The nanobody in this series covers a two-part surface on a PadR N-terminal domain-containing transcription regulator from the Terrabacteria group. One part is a helix face with a tyrosine among small side chains and glutamates. The other is a neighbouring helix end, bearing a tryptophan, and the loop that follows it.

Target sequence: MNLSTLMILGLLASHGPSHGHQLRRTAEQTDVGKWGGVNVGALYRELGQLEKEGLIEPLRTEQVGKRPERTVYSITEAGRQEFGRLREQAIGELHFGVDPFQVALLFGRTEDRAELQRLLDKRKQVIEATIGYIKAESAELEEAQRIGPLDVALFRRRIMQLETELSWHSELDRLLNPSA

Starting nanobody: QVQLQESGGGLVQAGGSLRLSCAASGRTSSIKLTGWYRQAPGKEREFVATIIRSKGTNYADSVKGRFTISRDNAKNTVYLQMNSLKPEDTAVYYCAALPIEPDPDNPNEIVTGMYWGQGTQVTVSS

Co-folded model of the target and the binder:
Amino acid sequence: MNLSTLMILGLLASHGPSHGHQLRRTAEQTDVGKWGGVNVGALYRELGQLEKEGLIEPLRTEQVGKRPERTVYSITEAGRQEFGRLREQAIGELHFGVDPFQVALLFGRTEDRAELQRLLDKRKQVIEATIGYIKAESAELEEAQRIGPLDVALFRRRIMQLETELSWHSELDRLLNPSA
Amino acid sequence: QVQLQESGGGLVQAGGSLRLSCAASGRTSSIKLTGWYRQAPGKEREFVATIIRSKGTNYADSVKGRFTISRDNAKNTVYLQMNSLKPEDTAVYYCAALPIEPDPDNPNEIVTGMYWGQGTQVTVSS
């Protein structure tokens, strides 16, 4: 699945004609754009490929003040059909990613339980701080009306995933320290 | 890639005030959250306060109303104003920063972690 194609076609279909800077800024406010899977800085390169494939087309060139001219793109009918196909496929599939922590824990040395616990505690601190950031950031974006209800739902999904990870850490702590 | 330097700790009598500073250097543009944590002898490090941009603040219940976190963006510096100090506030205070940035080994992934300062001692005497 080409996530950049899905994101660009989705943004143009839902927000209308846009230039690359607008697409990048809008993507950066979403949970997907904040946490990877789409290289928002490389969206400009993908625009050229999508135009070559006939999925988007240049609508006009704009210049705001003394800034360089920017091409405004519009989604084509072929682009709308491709977005529909990609969206149906993406909703119908489960995707599993690589987790370096999982590999590190599985093949980590357990001969020093104090050091392992120290590393796990640091990880929990990162997770807690990240939850705090996402809650505050998503609330601010919603208050400023920068994001819609599905964006809010995806931010909430991320928070729920991280909270579940903390719960799993509690289970791991009990496994590693059964007398407590 | 991010370096944090705390300052402003010291000895103060109960009821007094201190202002801690945390100067950030290096790749500071990726920092999304900065905060203060503290660790008393024999205890776990605990959350004190965090700031996201100039307005997003959060405080531990034990310091609400007494401590204020703020940021000077021009200096890349975060402050913790500590008023009405109590002996229970005695601890090493650590600055922490949460950057969110591309993984250098896999640039399509975003990673987060925490950077810590070296700590500054705050001692509140009776």

All structures and binding effects here are computed, not measured. Numbering runs sequentially along each chain, without an antibody scheme. Mutations are always in the binder, and each candidate is compared with the parent sequence, the best design so far, which is replaced only when a candidate ranks better.

## Candidate 1: position 58

Asn58His changes a CDR2 residue that has no lasting contact with the target. The candidate ranks worse. Its placement on the target is uncertain, and the contacts do not explain why.

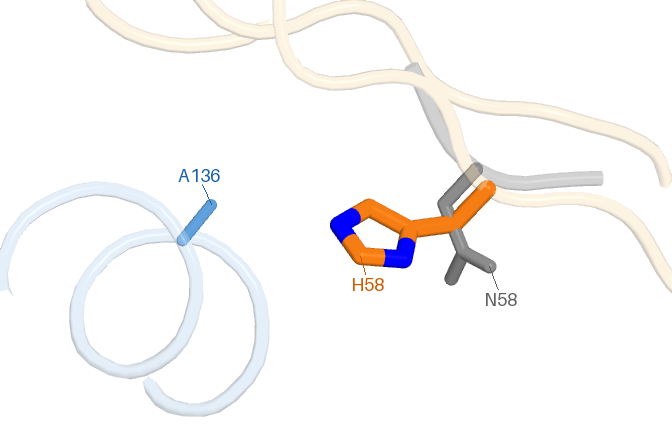
Asn58His near target Ala136, with the old side chain gray, the new one orange and the target blue. The close-ups each come from a single predicted structure, whose polar contacts are dashed; some don't hold up in repeat predictions, and the text doesn't count them.

## Candidate 2: position 107

Pro107Gly replaces a CDR3 proline that makes no consistent contact. Computed binding goes up sharply, and the mutation is carried forward.

Gly107 only grazes target Asn39, but the binder shifts. Ile52 now meets target Glu137, the Gly56 backbone hydrogen-bonds to target Glu140, and Asn108 trades its backbone bond with target Gly37 for contact with target Trp35. Binder Ile100 and Ile110 leave that tryptophan. Glycine probably permits a backbone shape that proline forbids, letting the whole interface resettle.

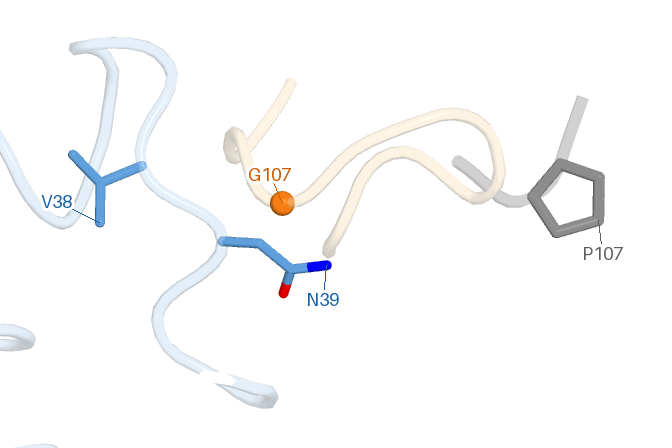
Pro107Gly near target Val38 and Asn39, with the old binder overlaid on the new pose.

## Candidate 3: positions 54 and 107

Ser54Glu/Gly107Lys alters a serine hydrogen-bonded to target Glu140 and the glycine beside target Asn39. The pair is expected to hurt. Lys107 lies against target Val38 and Asn39, and binder Arg53 gains salt bridges to target Glu137 and Glu140, but positions 54 and 56 lose their bonds to Glu140. Repulsion between glutamates or reduced loop freedom could be responsible.

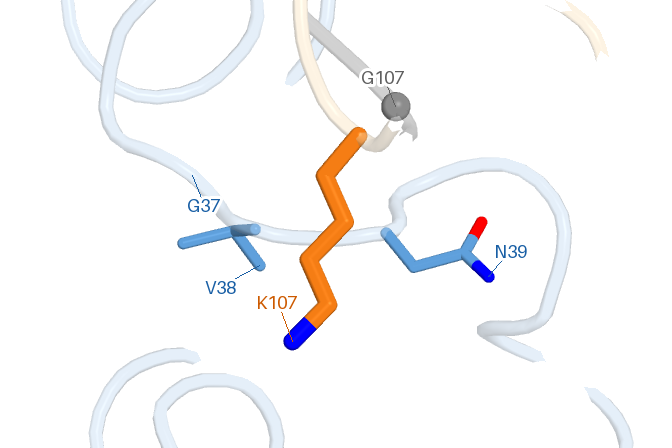
Gly107Lys beside target Gly37, Val38 and Asn39.

## Candidate 4: position 111

Val111Tyr enlarges a CDR3 residue resting on target Val126. The ranking is about the same. The tyrosine reaches target Trp35, Thr130 and Tyr133, hydrogen-bonding to the tryptophan, and binder Glu109 gains a salt bridge to target Lys34. Losing the bond from Gly56 to target Glu140 may offset these gains.

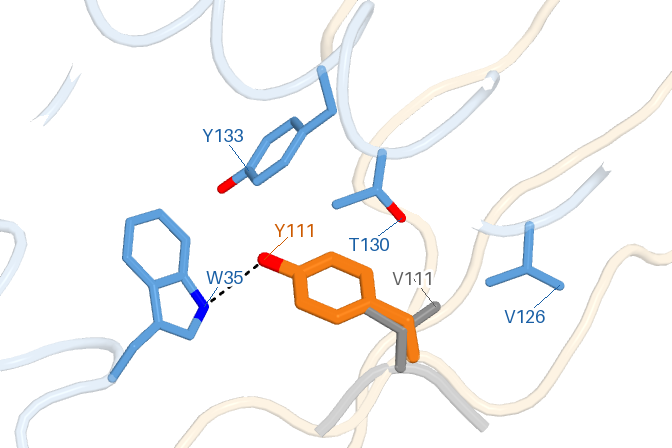
Val111Tyr among target Trp35, Val126, Thr130 and Tyr133.

## Candidate 5: position 32

Lys32Asp reverses the charge of a CDR1 residue lying against target Tyr133. Computed binding goes down steeply, and no reliable bound arrangement emerges. Aspartate is probably too short to cover the ring, and its charge may suit this acidic helix poorly.

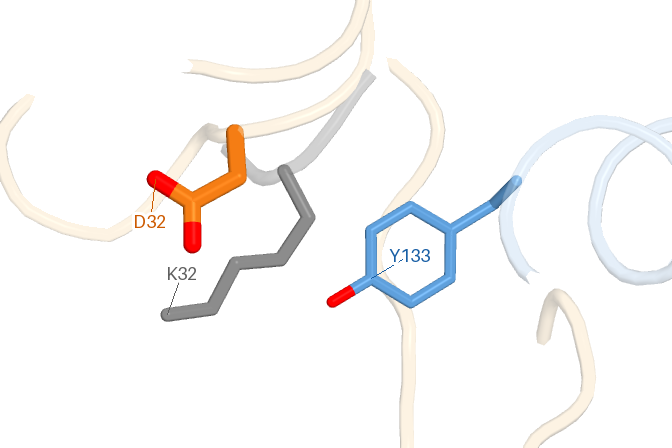
Lys32Asp by target Tyr133, with the variant overlaid on the earlier pose.

## Candidate 6: position 52

Ile52Leu moves a branch point in a CDR2 side chain touching target Tyr133, Ala136, Glu137 and Glu140. Computed binding holds roughly level. Leucine keeps all these partners except Glu137, suggesting some tolerance for shape at equal size.

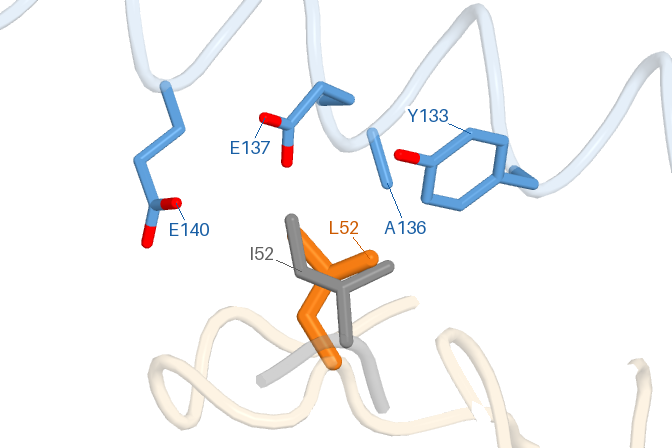
Ile52Leu with target Tyr133, Ala136, Glu137 and Glu140.

## Candidate 7: positions 113 and 114

Gly113Lys/Met114Asp puts charges where glycine brushes target Val126 and methionine covers target Gln125, Val126 and Ala129. This candidate ranks far worse and cannot be placed with confidence. Burying charge on a largely nonpolar patch is a likely cost, though neither mutation is tested alone.

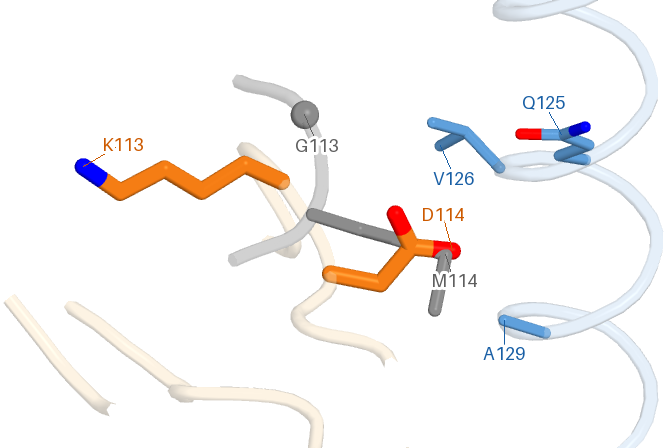
Gly113Lys/Met114Asp near target Gln125, Val126 and Ala129.

## Candidate 8: position 109

Glu109Asp shortens a CDR3 residue that leans on target Lys34 and shares a backbone hydrogen bond with it. Little change is expected. Aspartate keeps that bond, which needs no particular side chain, while moving its packing to target Trp35 and adding a backbone bond there.

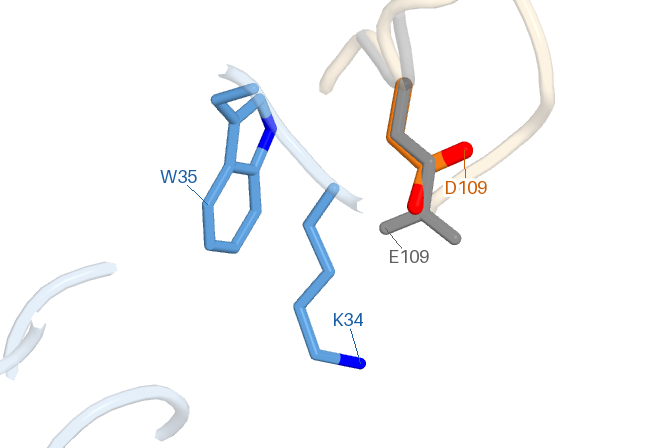
Glu109Asp beside target Lys34 and Trp35.

## Candidate 9: positions 98, 107 and 111

Leu98Gln/Gly107Ala/Val111Leu changes residues that respectively touch target Ala129, skim Asn39 and rest on Val126. The combination is expected to hurt badly. No dependable pose results. A polar group on the alanine, a stiffer loop or the shape of Leu111 could each contribute.

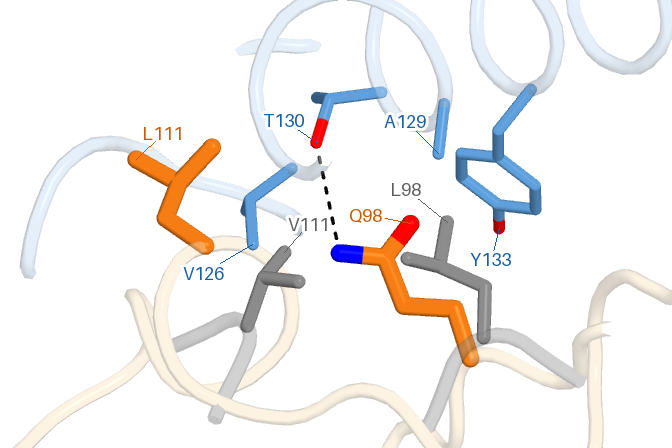
Leu98Gln/Val111Leu with target Val126, Ala129, Thr130 and Tyr133.

## Candidate 10: positions 33, 56 and 100

Leu33Val/Gly56Leu/Ile100Val trims two side chains on target Tyr133 and replaces the glycine bonded to target Glu140. Computed binding goes down.

Both valines still touch Tyr133, Leu56 meets target Ala136, Asn106 meets target Asn39, and Arg53 pairs with target Glu137 and Glu140. However, positions 54 and 56 lose their hydrogen bonds, and Ile52 leaves target Tyr133 and Glu137. As in candidate 3, the new salt bridges seem insufficient compensation.

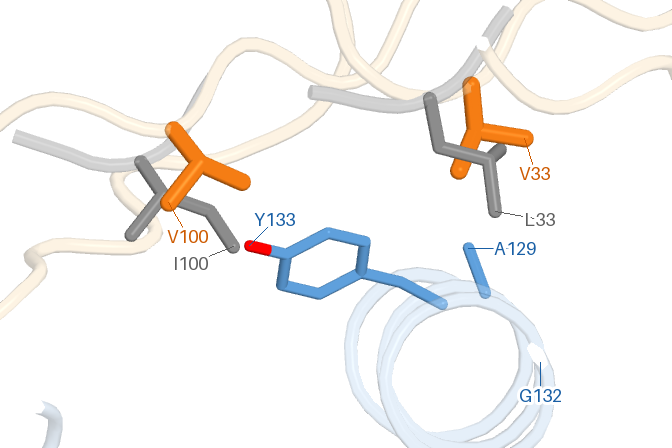
Leu33Val/Ile100Val around target Ala129, Gly132 and Tyr133.

## Candidate 11: positions 32, 58 and 114

Lys32Arg/Asn58His/Met114Leu changes the lysine on target Tyr133, the unengaged asparagine, and the methionine on target Gln125, Val126 and Ala129. It ranks better and becomes the parent sequence.

Arg32 both covers and hydrogen-bonds to Tyr133, despite lying near the positive target Lys34. Leu114 retains Gln125 and Ala129 as partners, while His58, unfavorable alone, finds no stable one. The added bond may help, but the credit cannot be divided.

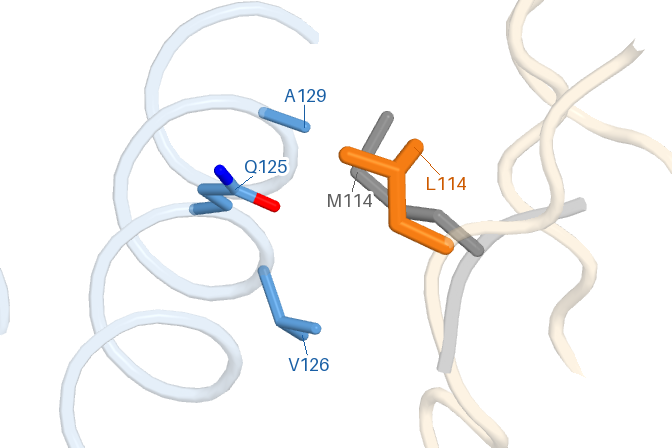
Met114Leu against target Gln125, Val126 and Ala129.

## Candidate 12: position 107

Gly107Tyr puts a ring where glycine lightly brushes target Gly33, Val38 and Asn39. Computed binding goes down markedly. The tyrosine contacts Asn39, but binder Asn108 loses its packing against target Trp35 and its bond to the target Gly37 backbone. A bulky residue here apparently displaces its neighbour.

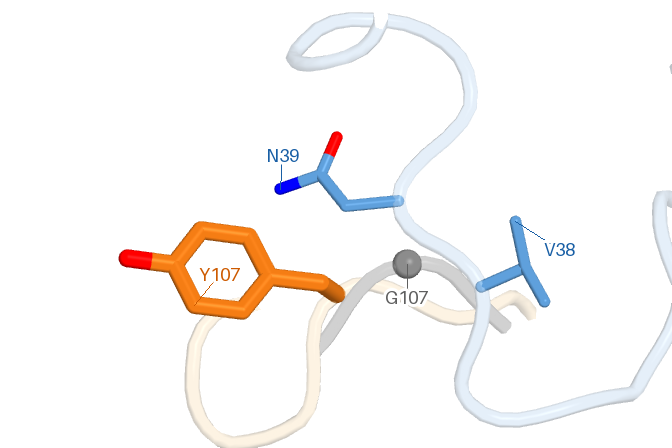
Gly107Tyr next to target Val38 and Asn39.

## Candidate 13: positions 52 and 109

Ile52Leu/Glu109Ala alters the isoleucine on target Tyr133, Ala136 and Glu137, and the glutamate bonded to target Lys34 and Trp35. The result ranks worse. Leu52 exchanges Glu137 for target Glu140. Ala109 keeps only the Lys34 bond and, with binder Val111, settles against Trp35 as binder Asn108 leaves it. Ile52Leu was neutral earlier, so the alanine or the pairing may be at fault.

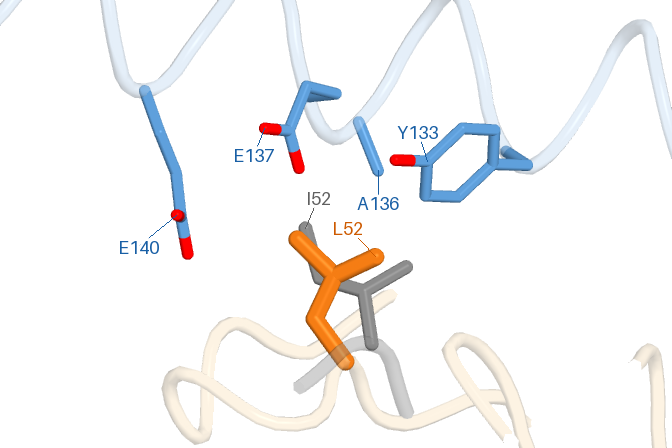
Ile52Leu facing target Tyr133, Ala136, Glu137 and Glu140.

## Candidate 14: position 111

Val111Leu adds one carbon to the side chain on target Val126. It ranks far worse, with no trustworthy placement. Size alone is an unlikely cause, since tyrosine was tolerated. Leucine's forked end may fit less well than a flat ring.

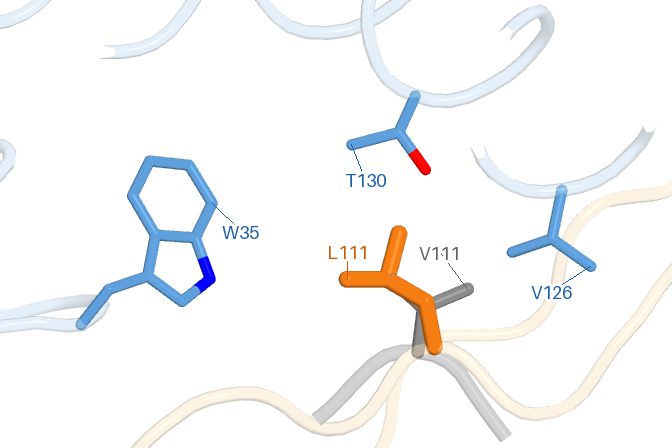
Val111Leu near target Trp35, Val126 and Thr130.

## Candidate 15: positions 32, 54 and 111

Arg32Trp/Ser54Arg/Val111Tyr replaces the hydrogen-bond partners of target Tyr133 and Glu140, plus the valine on target Val126. Together they are expected to hurt greatly, and the binder's position becomes uncertain. Because Val111Tyr alone was neutral, the bulk at 32 or 54 is the likelier problem.

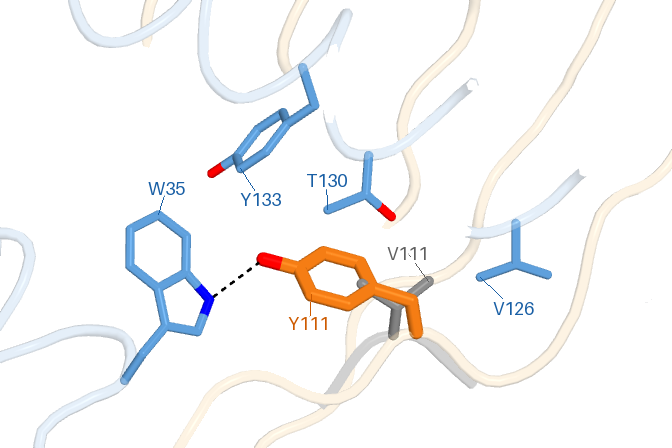
Val111Tyr with target Trp35, Val126, Thr130 and Tyr133.

## Candidate 16: positions 107 and 109

Gly107Lys/Glu109Gln changes the glycine skimming the target loop and the glutamate on target Lys34 and Trp35. Computed binding goes down. Lys107 scarcely reaches target Gly37, Val38 and Asn39, and Gln109 retains only the backbone bond to Lys34. Lost contacts and lost flexibility may outweigh binder Arg32 moving clear of that lysine.

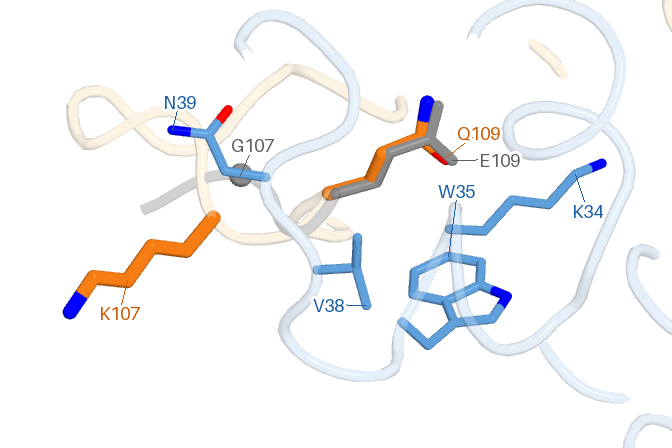
Gly107Lys/Glu109Gln along target Lys34, Trp35, Val38 and Asn39.

## Candidate 17: positions 100 and 109

Ile100Phe/Glu109Tyr substitutes rings for the isoleucine on target Tyr133 and the glutamate on target Lys34 and Trp35. The ranking hardly moves. Phe100 adds contact with Trp35, while Tyr109 preserves the glutamate's interactions, suggesting that negative charge at 109 is dispensable.

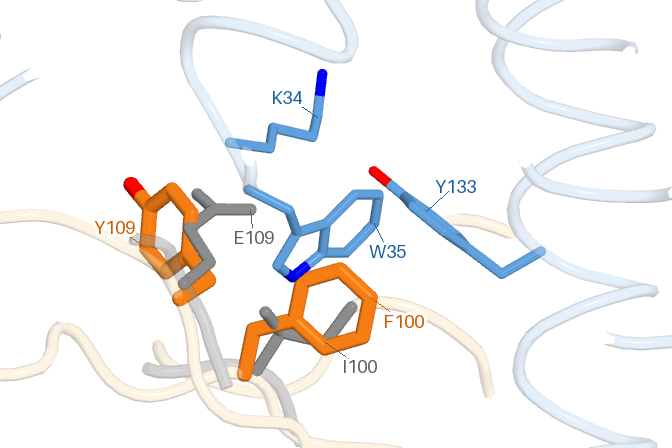
Ile100Phe/Glu109Tyr beside target Lys34, Trp35 and Tyr133.

## Candidate 18: positions 33 and 111

Leu33Ala/Val111Phe shrinks a residue on target Tyr133 and enlarges the one on target Val126. The pair is expected to help, and both mutations are kept.

Ala33 still touches Tyr133, while Phe111 spans target Trp35, Thr130 and Tyr133. Binder Thr50 and His58 reach target Gly132 and Lys135 respectively, and Glu109 gains a hydrogen bond to Trp35. Binder Arg32 loses its bond to Tyr133 but escapes the charge of target Lys34. The smaller alanine may let the binder settle closer as the ring joins the two surfaces, though neither change is isolated.

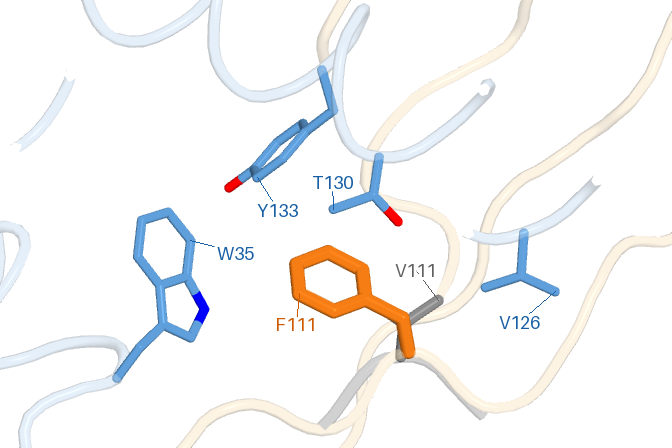
Val111Phe among target Trp35, Val126, Thr130 and Tyr133.

## What this target wants

Candidate 18 is the best overall and ranks far better than the start, with a confidently predicted interface. It carries Lys32Arg/Leu33Ala/Asn58His/Pro107Gly/Val111Phe/Met114Leu.

Final nanobody: QVQLQESGGGLVQAGGSLRLSCAASGRTSSIRATGWYRQAPGKEREFVATIIRSKGTHYADSVKGRFTISRDNAKNTVYLQMNSLKPEDTAVYYCAALPIEPDPDNGNEIFTGLYWGQGTQVTVSS

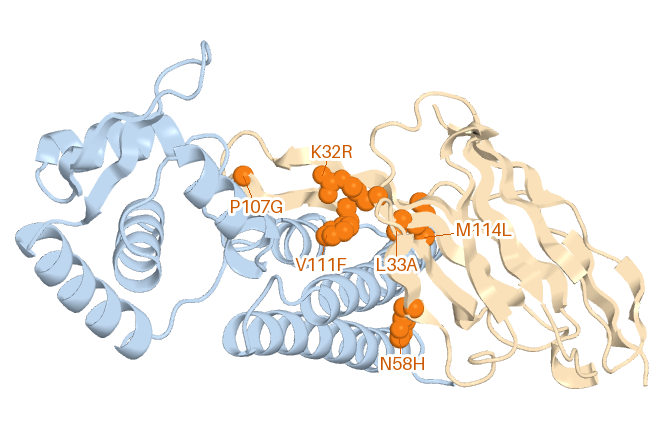
The final complex, with the target pale blue, the binder pale orange and side chains that differ from the start as orange spheres.

The predictions favor enclosing target Tyr133 with a long, positive side chain at binder position 32 and nonpolar ones at 33, 52, 98 and 100. Phenylalanine at 111, paired with alanine at 33, extends this cluster to target Trp35. Leucine or methionine at 114 suits the patch around target Val126 and Ala129.

At the edges, they favor small residues, Ser54 and Gly56, that hydrogen-bond to target Glu140, and glycine at 107 beside the target loop. Position 109 bonds through its backbone and accepts several side chains.

The changes they disfavor are aspartate at 32, leucine at 111, charges at 113 and 114 together, and every tested replacement of Gly107. Extra contacts are not expected to help when they displace those already holding the interface.